Scientist: The standout residue here is the serine of an Asp-Ser-Leu motif, where acyl carrier proteins normally hold their phosphopantetheine arm. The target is the Mycoplasma acyl carrier protein: MNIKTEIIAALKKATKIKITENTKISELGIDSLDLMDLIMEAEGKIGSELSDDVITSLKEKTVKDIIEEFEKIAK

The starting binder is a nanobody, numbered sequentially along its chain: DVQLVESGGGLVQPGGSLRLSCAASGDISSIARMGWYRQAPGKQRELVATIYRNGRTRYADSVKGRFTISRDNAKNTVYLQMNSLRPEDTAVYYCNAIAAREDDFFAAYWGQGTLVTVSS

A model of the two together, with the target as the first chain:
């Protein structure tokens, strides 16, 4: 499974805003509850959960940062 | 803000059962997921079970098939039914909620914990 490809594809479905790795999650215009639904789906595919610290800091993170966080828990 | 109050902990024999409750109050419509974590002496806090606002659930492998998380929306209460308890399940169990916030995306809220001791 390519986590990077899956995350980018999911984000593209959820927003009309152009996505690059340097784009901040807060810039995508995704509703917070919808974003949690996307996270839940990714966690389900990976079989592990993002930490609360990662989730509560998402607005400070870029697309690249989120991909890296999911890659850490995928092992 | 969200407030969480756990109850239901206690002393139980191996093979026994307990049901933990976590009552949520405050801005409950913003809750995206709730869950249970536990921390045994000398160990790191670990996830036990989660339930998302759409009703999907997840479990740690160590408890799968023995524990069930459920939600009563009328009471804003999440339950953890713990069956076939083992001594290694001994821990302080914490209720947790992740709530949506526009200015911070999400915030985490924690209860104060309830002790479960599994011992003969």

How do they meet?

Colleague: Every structure and binding effect here is computed, with nothing measured. That serine is the target's S32. The binder's CDR3 lays F105 and F106 against a largely hydrophobic patch beside it, including target L35, M36, I55 and L58. Arginines in CDR1 and CDR2 pair with the target's acidic D37, E43, E49 and D52.

Scientist: Each candidate is compared with the baseline, the best design so far. Is A107->E, in CDR3, predicted to be enhancing, neutral or detrimental for affinity?

Colleague: Neutral, so the baseline stands. Alanine and glutamate both only graze target T56, and the new charge finds no partner.

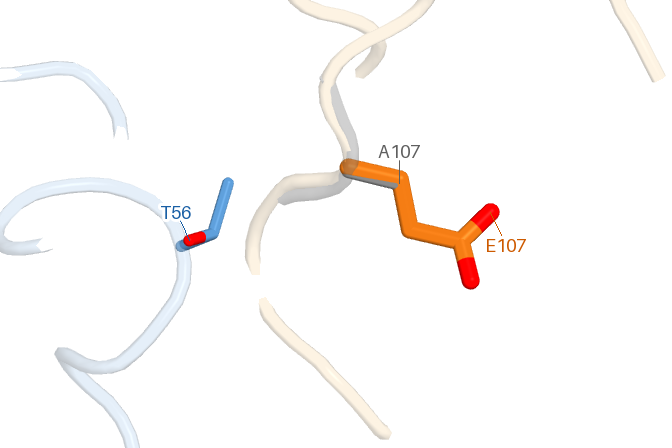
A107->E near target T56, with the old side chain gray, the new one orange and target residues blue. In every panel, a dashed line is a polar contact in that particular model; a bond that most other predictions lack is treated as absent in the text.

Scientist: How does Y52->R in CDR2, with F105->L in CDR3, compare in predicted affinity?

Colleague: It matches the baseline closely and is not kept. Arginine replaces tyrosine's hydrogen bond to target E43 with a salt bridge, but binder R33 loses its own bridge there. Leucine retains most of phenylalanine's packing, giving up target L35 while its backbone bonds to S32. These exchanges may cancel.

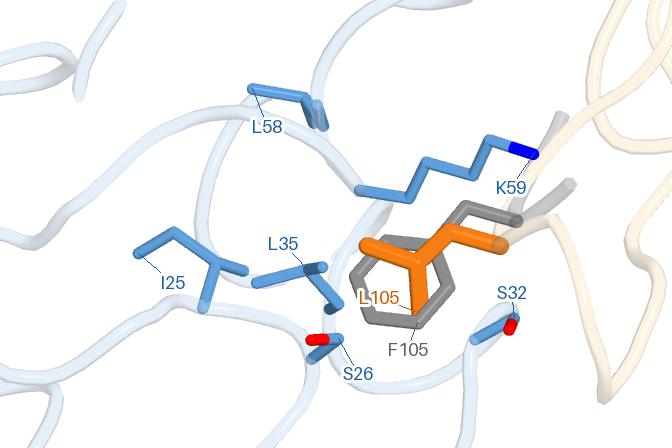
F105->L among target I25, S26, S32, L35, L58 and K59.

Scientist: Is D104->T with A108->S, both in CDR3, a predicted improvement?

Colleague: Yes, and it becomes the baseline. Position 104 gives up its salt bridge to target K59. Serine's hydroxyl bonds to target D52, which alanine only brushed, although binder R33 and N96 let go of that aspartate. Binder I98 also gains packing on target I55. Neither substitution can be credited alone.

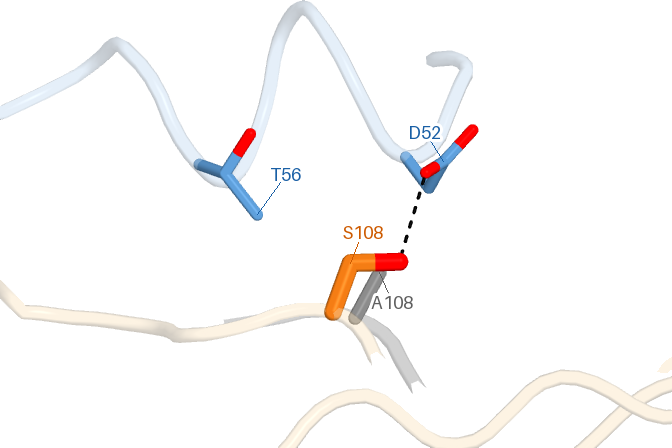
A108->S beside target D52 and T56.

Scientist: Are A32->V in CDR1 and T104->V in CDR3 expected to increase affinity?

Colleague: Yes, an increase is expected, and both carry forward. Position 32 still rests on target M36. Threonine 104 hardly met the target, whereas valine packs against its I25, S26, I30, L35 and K59. Exchanging a hydroxyl for a methyl plausibly suits this greasy patch, though the substitution at 32 may contribute.

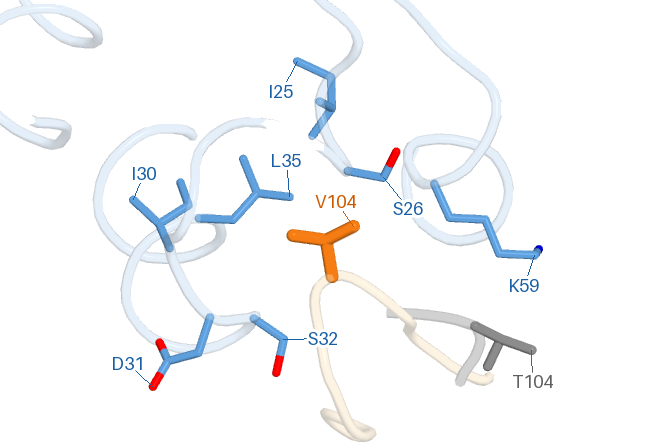
T104->V, with the old binder laid onto the new pose, near target I25, S26, I30, L35 and K59.

Scientist: Does F106->I, in CDR3, compromise predicted recognition of the target?

Colleague: Yes, severely. Phenylalanine spans target S32, L35, M36, I55 and T56, while isoleucine loses S32 and L35. Both are hydrophobic, so the ring's size and shape probably matter.

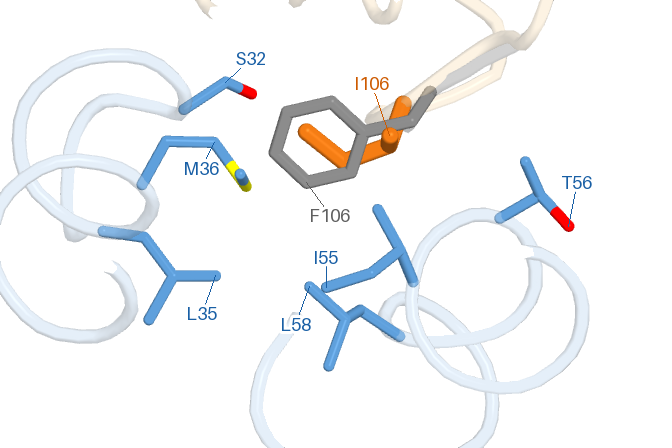
F106->I among target S32, L35, M36, I55 and T56.

Scientist: How would you classify the predicted effect of D103->H with F106->Q, both in CDR3?

Colleague: Strongly detrimental. The baseline has a backbone bond from D103 to target S32, plus the ring's packing. This candidate has no reliable pose, so its contacts cannot be read. A polar amide seems ill suited to the ring's site, but histidine may share the blame.

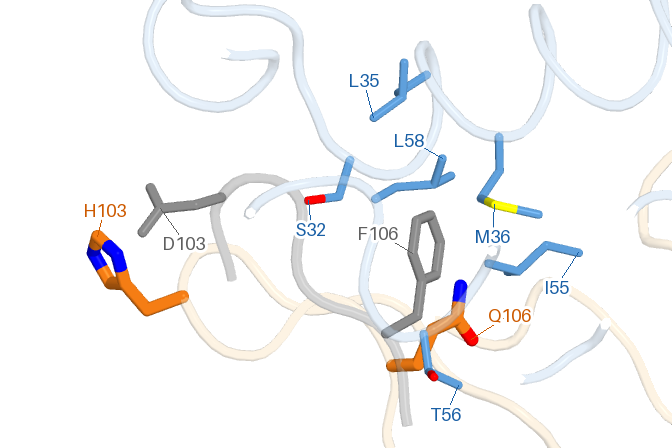
F106->Q and D103->H, with target S32, L35, M36 and I55.

Scientist: Where does I98->K, in CDR3, stand against the baseline in predicted affinity?

Colleague: Far below it. Isoleucine packs on target D52 and I55. Lysine forms a salt bridge with D52 and reaches M36 and M40, but leaves I55, and binder V104 loses target I25 and S26. The bridge apparently cannot pay for placing a long, charged chain against hydrophobic surface.

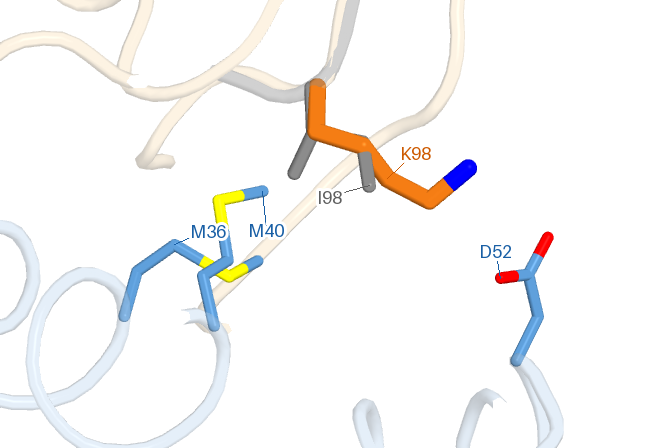
I98->K, with the old binder laid onto the new pose, near target M36, M40 and D52.

Scientist: Is N96->D with I98->L, both in CDR3, predicted to improve on the baseline?

Colleague: No, it is a step backward. Asparagine only skims target D52, and aspartate puts a like charge beside it. Leucine keeps target I55 but loses D52, and binder V104 sheds packing. Repulsion is a plausible cause, though it is not isolated.

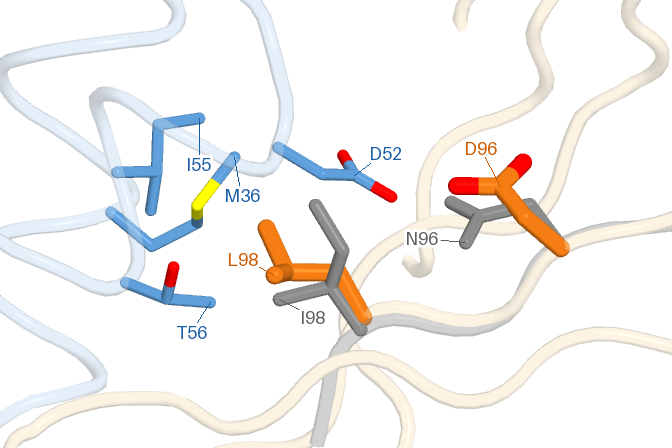
I98->L and N96->D near target M36, D52, I55 and T56.

Scientist: Should D103->G with F106->I, again in CDR3, raise affinity?

Colleague: No, a large decrease is expected. Glycine preserves the backbone bond to target S32, and isoleucine keeps most of the ring's partners, so the contacts explain little. F106->I is already costly alone, and glycine does not rescue it.

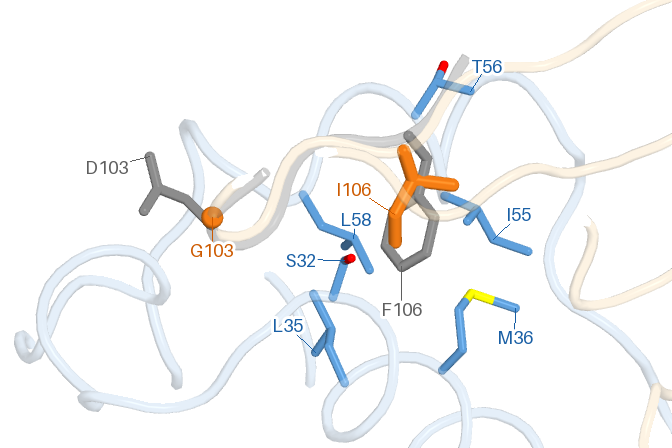
F106->I and D103->G near target S32, L35, M36 and I55.

Scientist: Does T50->Y, in CDR2, compromise recognition in the model?

Colleague: Yes, badly. Tyrosine packs on target E49, which threonine scarcely reaches. However, binder R33 loses its hydrogen bond to the backbone of target L50, and binder V104 loses target I25. The bulky ring may disturb how the nanobody seats.

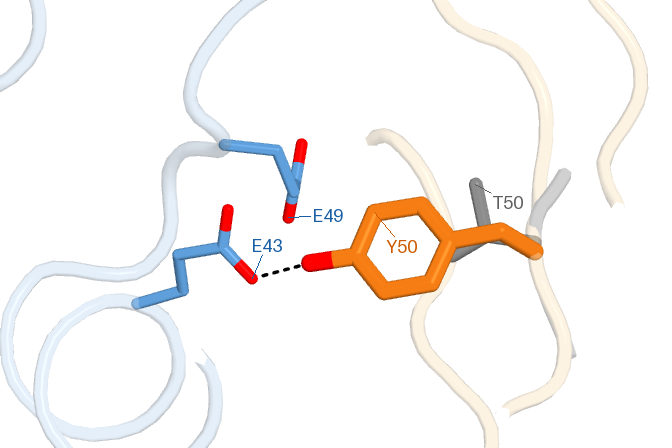
T50->Y beside target E43 and E49.

Scientist: Is N54->L in CDR2, with F106->W in CDR3, predicted to be enhancing, neutral or detrimental?

Colleague: Highly detrimental. Asparagine lies on target M40 and phenylalanine on the patch around M36, but the substituted binder has no trustworthy pose. Tryptophan may be too large, although the leucine could also be responsible.

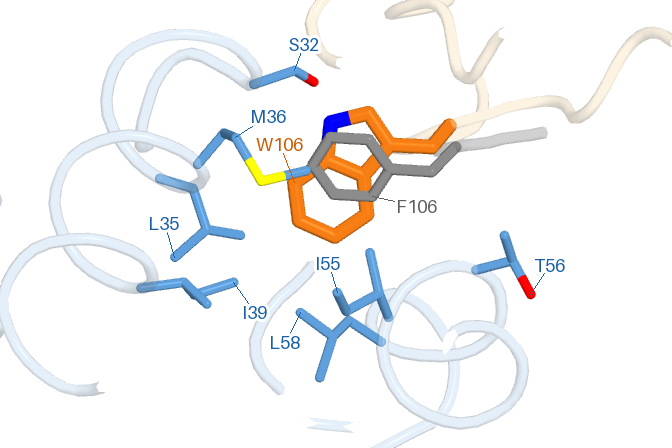
F106->W, with target S32, L35, M36, I39 and I55.

Scientist: How does R101->I, in CDR3, compare in predicted affinity?

Colleague: It falls short of the baseline. Either residue bonds to target S32 through its backbone, so the contacts do not explain the drop. Losing a positive charge near an acidic target is one possibility.

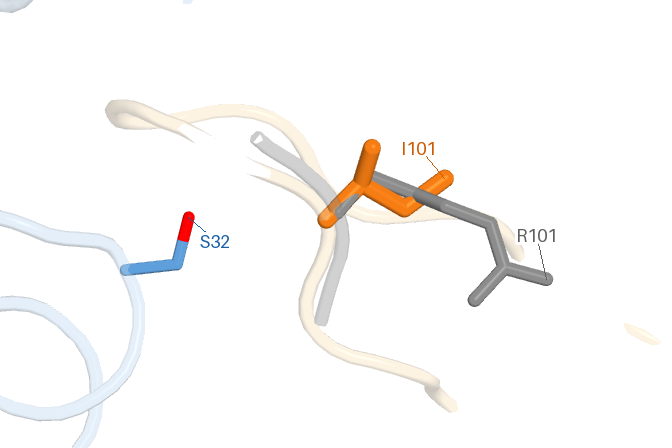
R101->I beside target S32.

Scientist: Is Y52->E in CDR2, with I98->L in CDR3, a predicted improvement?

Colleague: No, roughly equal, so the baseline stays. Glutamate keeps target M40 but loses tyrosine's bond to E43 and brings like charge near E43 and E49. New salt bridges from binder R33 to target E49 and D52 may compensate. Leucine retains isoleucine's contacts, and its tolerance here casts more suspicion on N96->D in the earlier pair.

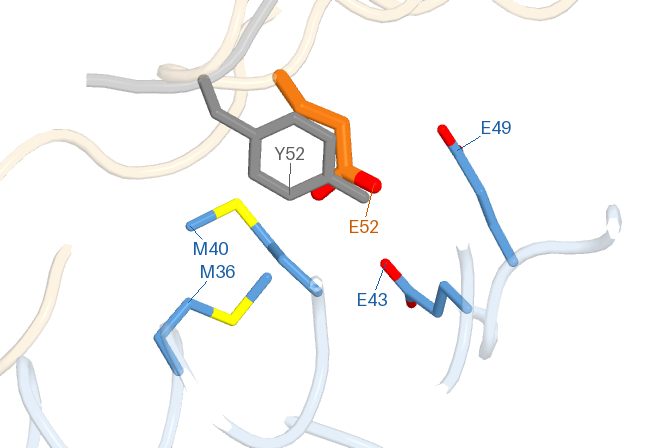
Y52->E near target M36, M40, E43 and E49.

Scientist: Are T50->F in CDR2 and F106->N in CDR3 expected to increase affinity?

Colleague: No, a steep decrease is expected. Position 50 goes from grazing target E49 to having no stable contact. Asparagine merely brushes target M36, I55 and T56, where the ring packed. Both positions are sensitive to single substitutions, so either could be responsible.

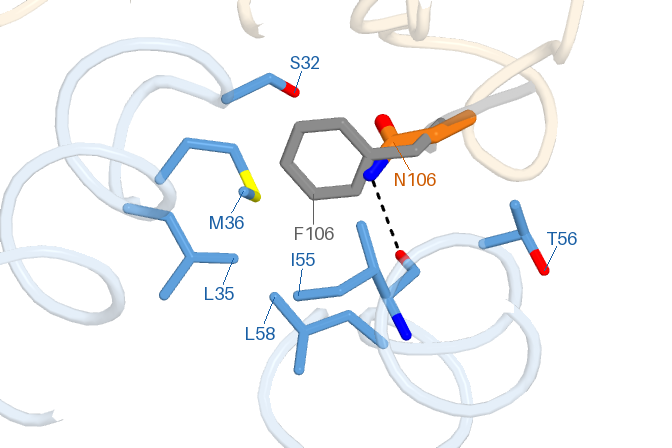
F106->N among target S32, L35, M36, I55 and T56.

Scientist: Do R53->K in CDR2 and I98->T in CDR3 compromise predicted recognition?

Colleague: Yes, greatly. Lysine loses arginine's faint touch on target L33. Threonine, smaller and more polar than isoleucine, gives up the packing on target D52 and I55. That looks like the larger loss, but the pair leaves it uncertain.

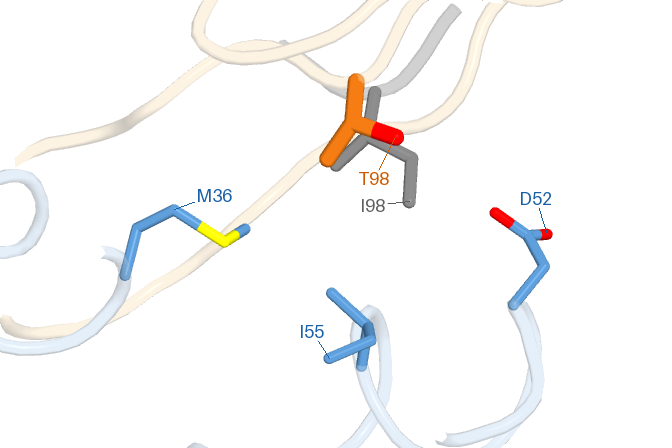
I98->T near target M36, D52 and I55.

Scientist: How would you classify the predicted effect of Y52->N, in CDR2?

Colleague: Enhancing, and it becomes the baseline. Asparagine leaves target M36 but keeps the packing on M40 and the hydrogen bond to E43. Binder R33 gains a salt bridge to target D52, binder R56 gains one to target E49, and binder R53 settles on target M40. A compact side chain that preserves the bond may let these arginines sit better.

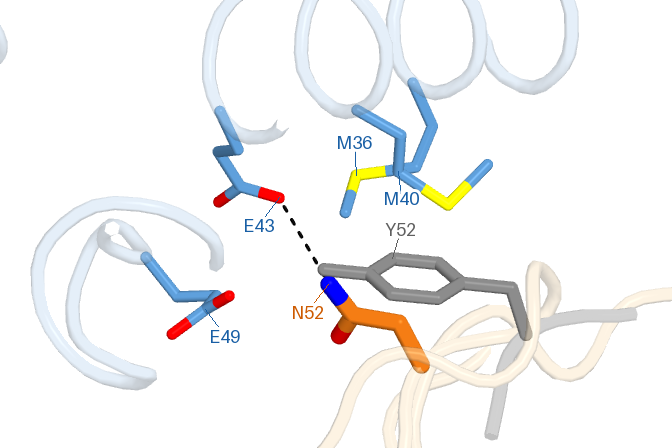
Y52->N near target M36, M40, E43 and E49.

Scientist: How does I98->T with D103->E, both in CDR3, compare in predicted affinity?

Colleague: It falls far short. Isoleucine's packing on target D52 and T56 gives way to glancing contacts, while position 103 gains a backbone bond to target K59. Binder R33 and framework Y37 lose target D52, and binder N52 loses target E43. Threonine is again suspect, though never tested alone.

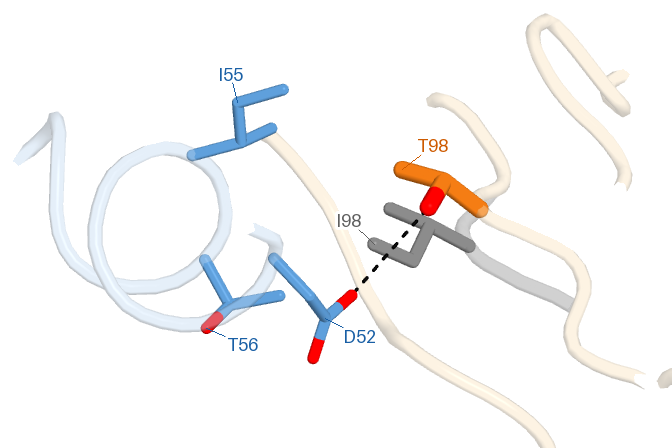
I98->T near target D52, I55 and T56.

Scientist: Is R56->K in CDR2, with F106->Y in CDR3, predicted to be an improvement?

Colleague: No, a long step backward. Arginine packs on target G44 and forms a salt bridge with E49, whereas lysine holds neither. Tyrosine keeps the ring's packing and bonds to the backbone of target S32. The contacts point toward the lysine, without proving it.

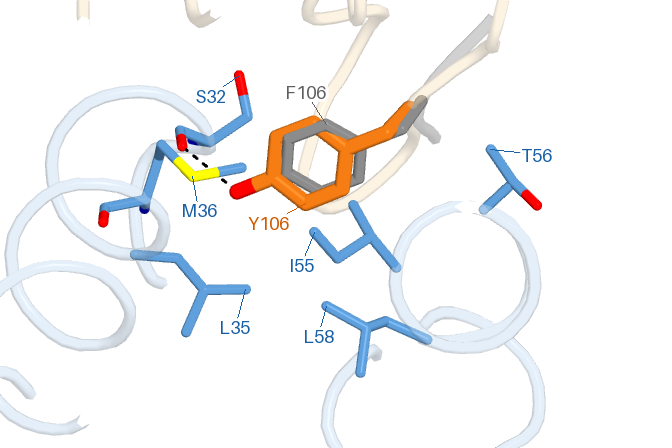
F106->Y among target S32, L35, M36, I55 and L58.

Scientist: Is R56->K alone expected to increase affinity?

Colleague: No, a large decrease is expected. Lysine again loses target G44 and E49, and the binder's R33, Y37 and N52 lose bonds to target D52 and E43. The charge is unchanged, so arginine's reach and flat guanidinium group probably matter. This substitution suffices for a large drop, leaving F106->Y unresolved.

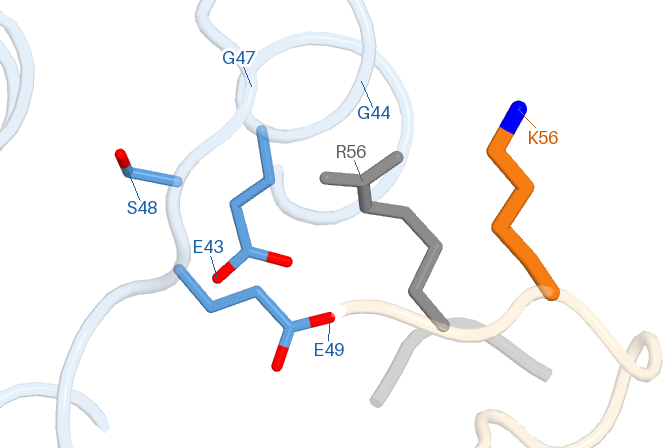
R56->K near target E43, G44, G47, S48 and E49.

Scientist: Which design is best overall?

Colleague: The baseline that adds Y52->N to A32->V, D104->V (by way of threonine) and A108->S. It has a confident modelled interface and is predicted to bind far better than the start: DVQLVESGGGLVQPGGSLRLSCAASGDISSIVRMGWYRQAPGKQRELVATINRNGRTRYADSVKGRFTISRDNAKNTVYLQMNSLRPEDTAVYYCNAIAAREDVFFASYWGQGTLVTVSS

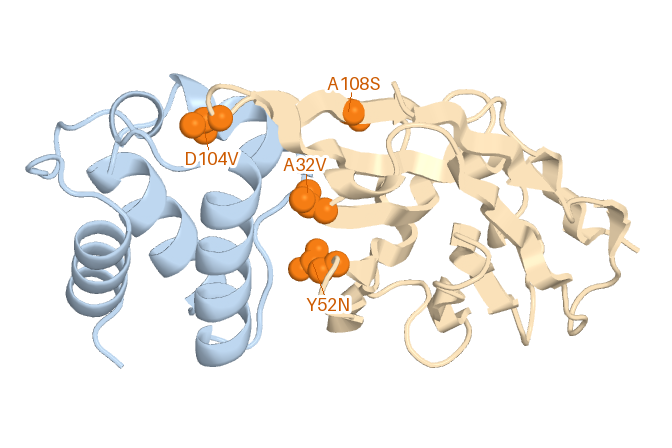
The final complex, with the target pale blue, the binder pale orange and side chains that differ from the start as orange spheres.

Scientist: What does this target want from a binder?

Colleague: The predictions favor hydrophobic CDR3 side chains on the patch beside its serine. Binder F106 covers target S32, M36, I55 and L58, and V104 meets target I25, L35 and L58. Position 98 suits isoleucine, with leucine apparently tolerated. Backbone hydrogen bonds from binder R101 and V104 hold target S32.

Along the acidic side, they favor binder R33 against target E43 and D52, R56 against target E49, and a compact asparagine at 52 bonding to target E43. Arginine is also preferred to isoleucine at 101.

They argue against losing the ring at 106, putting lysine at 56 or 98, and adding bulk at 50. With less certainty, they also discourage threonine at 98 and an acid at 96. An added salt bridge or contact is no guarantee of better predicted binding if the surrounding interface loosens.